# Replacements in an antibody Fv against YajD

Target, the bacterial putative HNH nuclease YajD: MTARKPDPARLDAIVARARAESEARQRGYRERALKLYPWVCGRCGRSFDRGNLHELTVHHRNHDHDDNPEDGSNWELLCS

Starting Fv, with heavy (HC) and light (LC) chains each numbered sequentially: VH: QVQLQQSGPRLVRPSQTLSLTCAISGDSVTNSEYDWNWIRQSPSRGLEWLGYTDYSGGWFNDYAVSVKSRITVNPDTSRNQFTLQLNSVTPEDTALYYCARLDKEIGLDYWGQGTLVTVSS VL: QSALTQPASVSGSPGQSITISCTGTSSNIGRQNQISWYQQHPDKAPKVLLYYVSKRRSGVSSRFSGSKSGNTASLTISGLQAEDQADYHCSSREVGVGAVFGGGTKLTVL

All structures and binding effects here are model predictions, and experiments might show otherwise.

1. How does the starting design fare with tyrosine in place of HC Ser32 and methionine in place of LC Gln32? Result: Computed binding is about level, and the start remains the running best. Neither design is placed reliably on the target, so contacts offer no explanation.

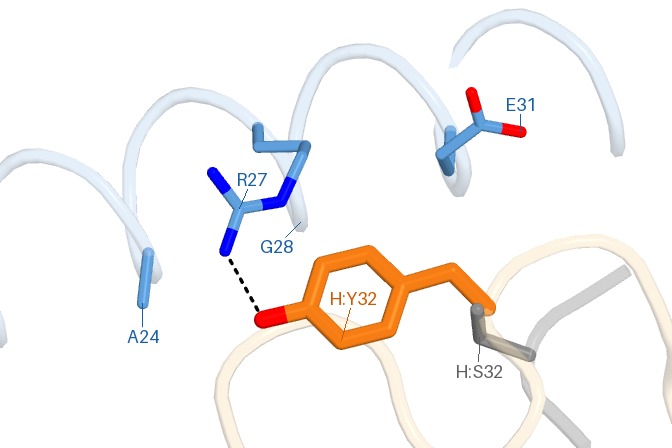
Tyrosine in place of HC Ser32, with the old side chain gray, the new one orange, and target Ala24, Arg27, Gly28 and Glu31 blue. The close-ups each come from a single predicted structure, whose polar contacts are dashed; a bond that most other predictions lack is treated as absent in the text.

2. What happens with isoleucine in place of HC Tyr34? Result: The design ranks worse than the start. An aromatic side chain in CDR-H1 becomes a branched aliphatic one, but the binding geometry is too uncertain to suggest why that matters.

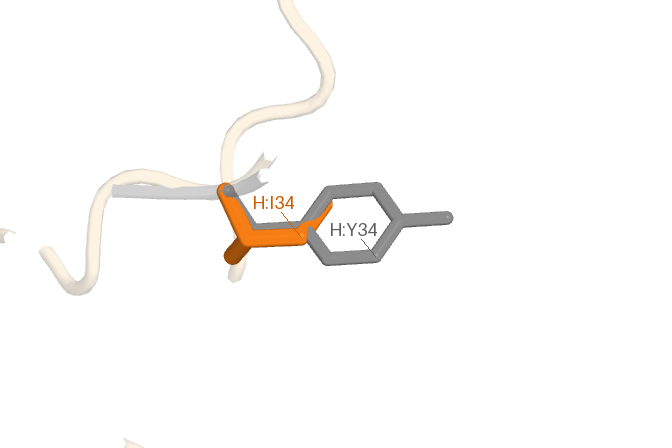
Isoleucine in place of HC Tyr34, with the old binder overlaid on the new pose and no target residue near enough to draw.

3. What about glycine in place of HC Asp35 and glutamate in place of HC Asp54? Result: The calculation disfavors the pair. One acidic side chain is removed and another lengthened, with no dependable pose to show which is responsible.

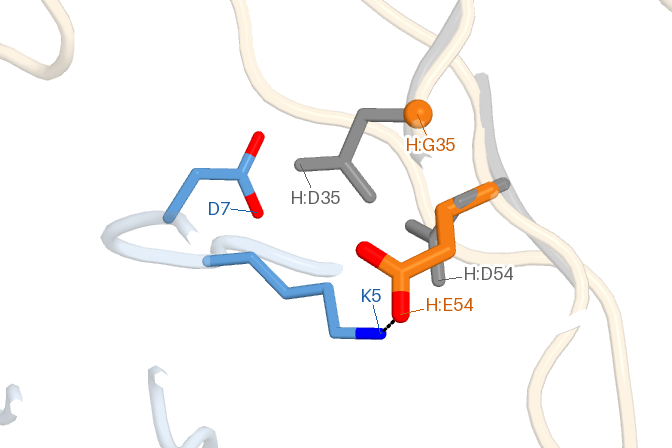
Glycine in place of HC Asp35 and glutamate in place of HC Asp54, overlaid on the new pose near target Lys5 and Asp7.

4. What follows from tyrosine in place of HC Ser56 and arginine in place of LC Gln34? Result: Computed binding goes down. The design adds bulk to CDR-H2 and positive charge to CDR-L1, but its placement remains unresolved.

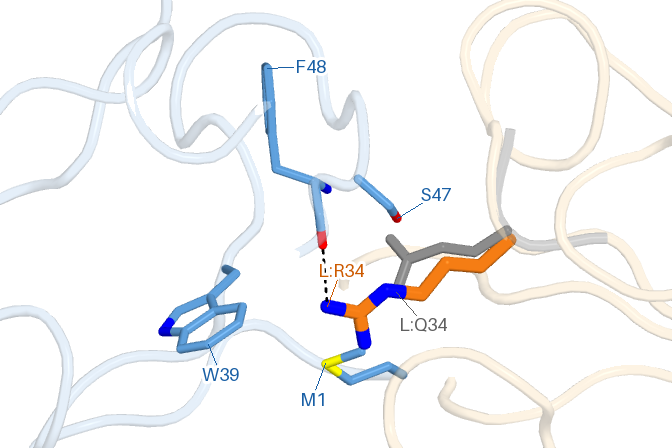
Arginine in place of LC Gln34, overlaid on the new pose near target Met1, Trp39, Ser47 and Phe48.

5. How do glutamine in place of HC Ser56 and valine in place of LC Gln34 compare? Result: This design also scores below the start, which stays the running best. Again there are no trustworthy contacts to interpret.

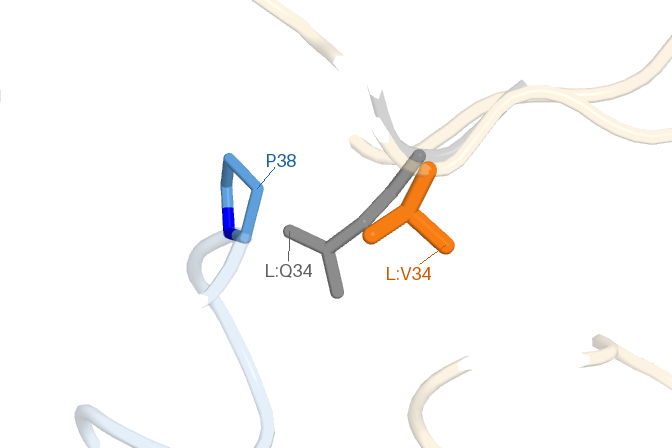
Valine in place of LC Gln34, overlaid on the new pose near target Pro38.

6. What happens with phenylalanine in place of HC Tyr34 and glycine in place of HC Lys104? Result: Computed binding goes up sharply, and both replacements enter the running best. The model now settles on a pose, with HC Phe34 grazing target Lys35 and HC Gly104 just reaching target Trp39 and Arg50. Removing a long, positive side chain may let CDR-H3 approach this basic patch, though neither replacement is tested alone.

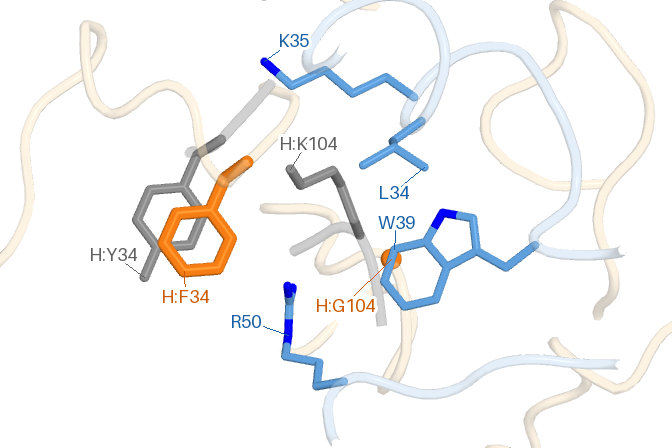
Glycine in place of HC Lys104 and phenylalanine in place of HC Tyr34, with target Leu34, Lys35, Trp39 and Arg50.

7. What does valine in place of HC Gly104 do? Result: The design ranks worse than the running best. Valine rests against target Lys35 and Trp39, where glycine makes only light contact, and HC Glu105 gains a salt bridge to target Arg50. However, HC Asp54 and HC Tyr55 lose contacts with target Lys35, as does HC Ser56 with target Glu31. Bulk here seems to unseat CDR-H2.

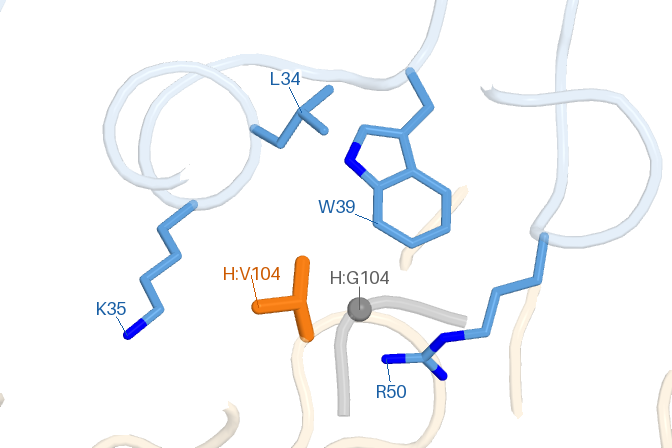
Valine in place of HC Gly104, with target Leu34, Lys35, Trp39 and Arg50.

8. What about glutamate in place of HC Asp35 and tyrosine in place of LC Lys55? Result: By the model, this design is less likely to bind. Either acid lies against target Lys35, but tyrosine trades a salt bridge with target Asp49 for a hydrogen bond. The bridge from HC Asp62 to target Arg32 also disappears. Poorer charge pairing is a plausible cause, although either replacement could contribute.

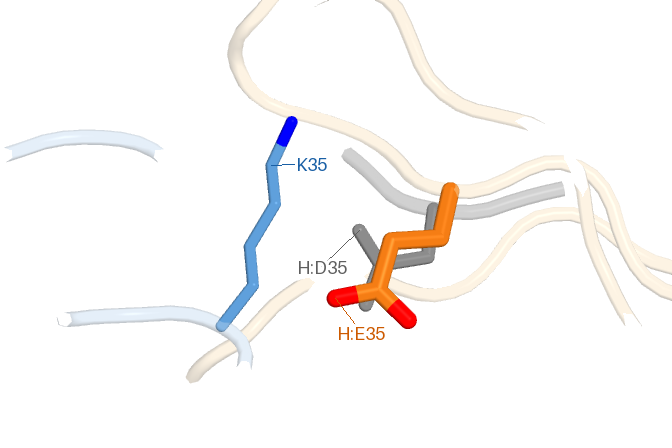
Glutamate in place of HC Asp35, beside target Lys35.

9. How does lysine in place of LC Arg93 fare? Result: The calculation favors it, and it joins the running best. Lysine keeps arginine's hydrogen bond to the backbone of target Lys35 and adds packing against target Pro38. With charge unchanged, the slimmer tip probably fits this loop more neatly.

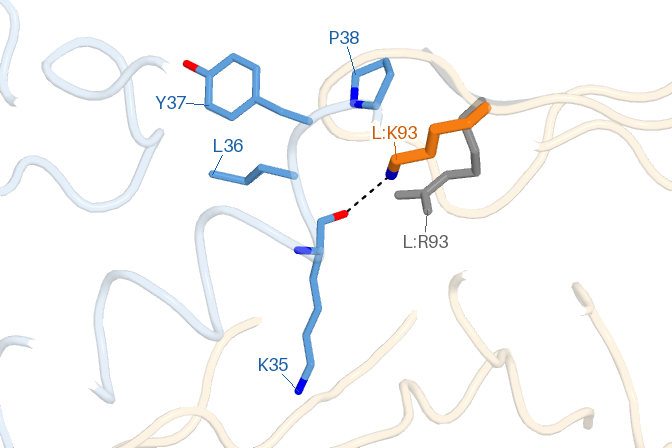
Lysine in place of LC Arg93, with target Lys35, Leu36, Tyr37 and Pro38.

10. What follows from tryptophan in place of HC Phe60 and tyrosine in place of HC Gly104? Result: The design scores far below the running best. Tryptophan keeps contact with target Arg32 and reaches Glu70, while tyrosine presses against target Lys35 and Trp39. HC Glu105 gains a salt bridge to target Arg50, but those from HC Glu33 to target Arg50 and HC Asp54 to target Arg32 break. Crowding at HC position 104 would fit design 7, though tryptophan may share the blame.

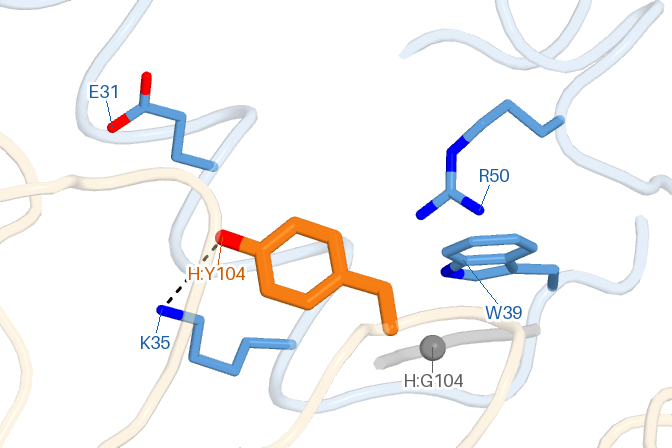
Tyrosine in place of HC Gly104, with target Glu31, Lys35, Trp39 and Arg50.

11. What happens with glycine in place of LC Gln32 and tryptophan in place of LC Lys93? Result: Computed binding goes down steeply, and no reliable pose remains. Both outgoing residues lie against target Pro38, and the lysine also bonds to the backbone of target Lys35. Glycine has no side chain to pack, and tryptophan may be too broad for the lysine's space.

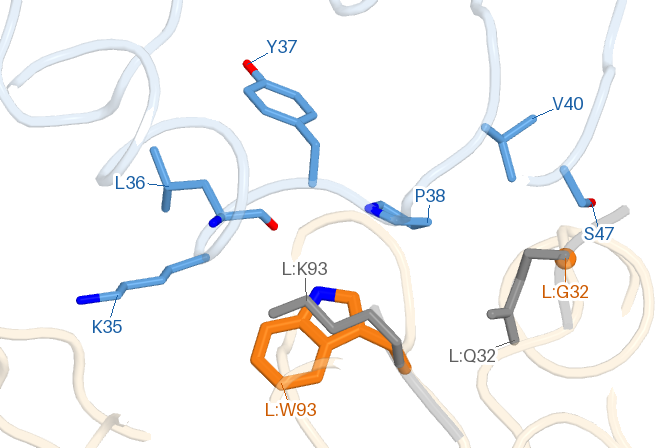
Tryptophan in place of LC Lys93 and glycine in place of LC Gln32, overlaid on the earlier pose near target Lys35, Tyr37, Pro38 and Val40.

12. How do arginine in place of HC Glu105 and serine in place of LC Gly96 fare? Result: The calculation strongly disfavors them, and the placement becomes uncertain. In the running best, HC Glu105 sits near the like charge of target Asp49, yet packs against target Trp39, Asp49 and Arg50 and hydrogen-bonds to the Arg50 backbone. LC Gly96 bonds backbone to backbone with target Leu36. Arginine may be repelled by target Arg50, or serine may distort CDR-L3.

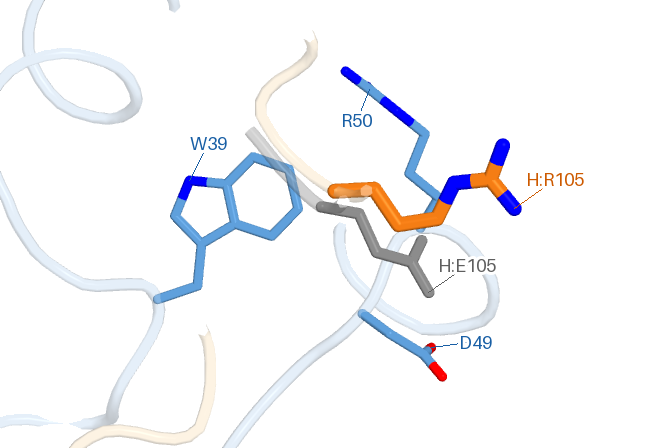
Arginine in place of HC Glu105, overlaid on the earlier pose near target Trp39, Asp49 and Arg50.

13. What about tryptophan in place of LC Gln34 and glutamine in place of LC Val95? Result: The design ranks far worse. Tryptophan extends its packing to target Tyr37 but gives up a hydrogen bond to the backbone of target Trp39. The new glutamine keeps valine's contact with target Tyr37 and adds a hydrogen bond. Meanwhile, LC Lys93 loses its packing against target Pro38, and LC Asn33 against target Ser47, suggesting that the larger residues displace their neighbors.

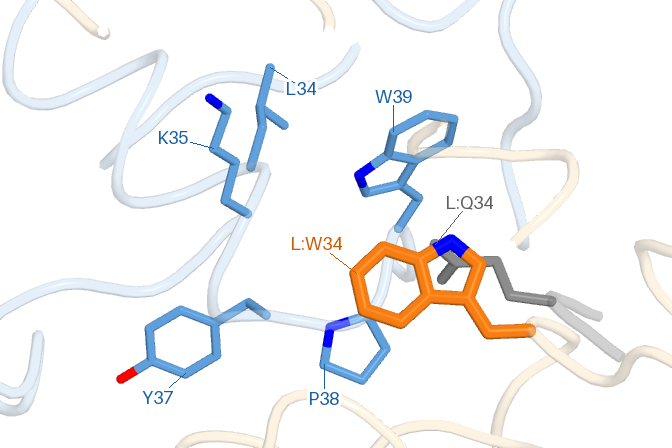
Tryptophan in place of LC Gln34, with target Tyr37, Pro38 and Trp39.

14. What follows from tyrosine in place of HC Asn61 and arginine in place of LC Tyr52? Result: By the model, binding is much less likely. HC position 61 only skims target Arg32 either way. Arginine forms a salt bridge with target Asp49 but forfeits tyrosine's packing and backbone hydrogen bond at target Phe48. LC Lys55 loses its own bridge to target Asp49, so the new charge pair may merely displace an existing one.

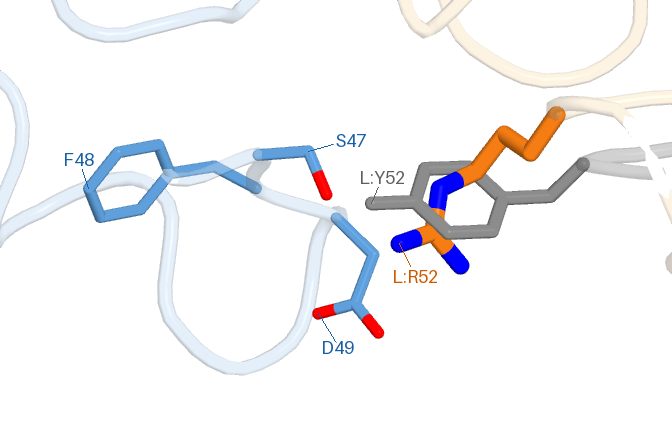
Arginine in place of LC Tyr52, with target Ser47, Phe48 and Asp49.

15. What does valine in place of HC Gly104 do now that LC Lys93 is present? Result: The design scores far below the running best. Valine again meets target Lys35 and Trp39, and HC Glu105 bridges to target Arg50. But HC Glu33 loses its bridge to that arginine, and packing is lost between HC Asp35 and target Lys35 and between HC Ser56 and target Glu31. Filling this space again appears to disturb the other HC loops.

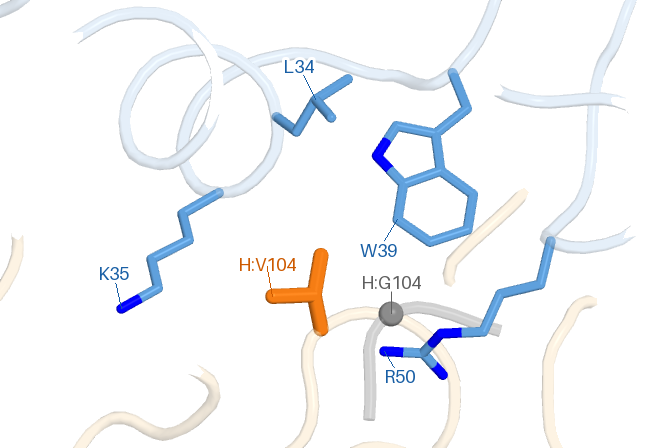
Valine in place of HC Gly104, with target Leu34, Lys35, Trp39 and Arg50.

16. How do asparagine in place of LC Gln32 and arginine in place of LC Lys93 compare? Result: Computed binding goes down, and the running best stands. The shorter asparagine only brushes target Pro38, Val40 and Ser47. Arginine keeps the bond to the backbone of target Lys35, but neither position now packs against target Pro38, a likely cost given design 9.

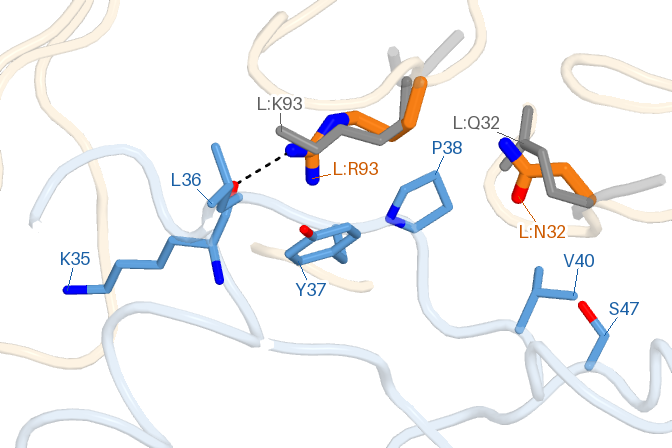
Arginine in place of LC Lys93 and asparagine in place of LC Gln32, with target Lys35, Pro38, Val40 and Ser47.

The overall best is design 9, carrying HC Phe34, HC Gly104 and LC Lys93. It ranks far better than the start, and its interface is predicted with moderate confidence.

Its sequence: VH: QVQLQQSGPRLVRPSQTLSLTCAISGDSVTNSEFDWNWIRQSPSRGLEWLGYTDYSGGWFNDYAVSVKSRITVNPDTSRNQFTLQLNSVTPEDTALYYCARLDGEIGLDYWGQGTLVTVSS VL: QSALTQPASVSGSPGQSITISCTGTSSNIGRQNQISWYQQHPDKAPKVLLYYVSKRRSGVSSRFSGSKSGNTASLTISGLQAEDQADYHCSSKEVGVGAVFGGGTKLTVL

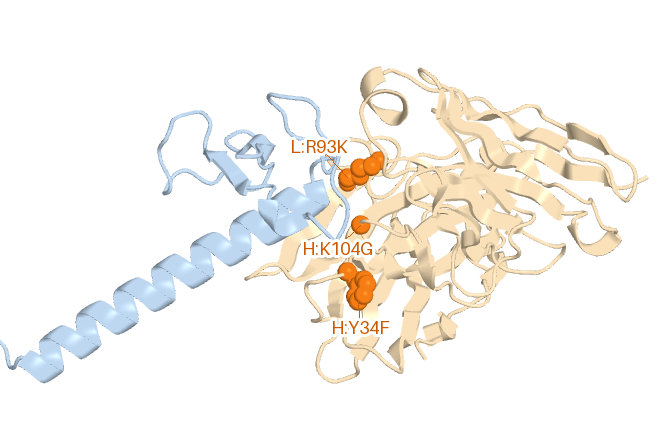
The whole final complex, with the target pale blue, the binder pale orange and side chains that differ from the start as orange spheres.

Against this target, the predictions favor acidic HC side chains facing its basic residues: HC Asp35 and HC Asp54 at target Lys35, HC Asp54 and HC Asp62 at target Arg32, and HC Glu33 and HC Asp103 at target Arg50, with HC Glu105 packed alongside. At HC position 104, they prefer glycine to every larger residue tried.

On the LC, they favor slender polar side chains around target Pro38, namely LC Gln32, LC Gln34 and LC Lys93, the latter two also bonding to the target backbone. Aromatic LC Tyr52 at target Phe48 and positive LC Lys55 at target Asp49 also appear useful, although among these LC positions only 93 is varied alone. The predictions argue against bulk or positive charge at HC positions 104 and 105, tryptophan beside target Pro38, and new local contacts that come at the expense of existing salt bridges and backbone hydrogen bonds.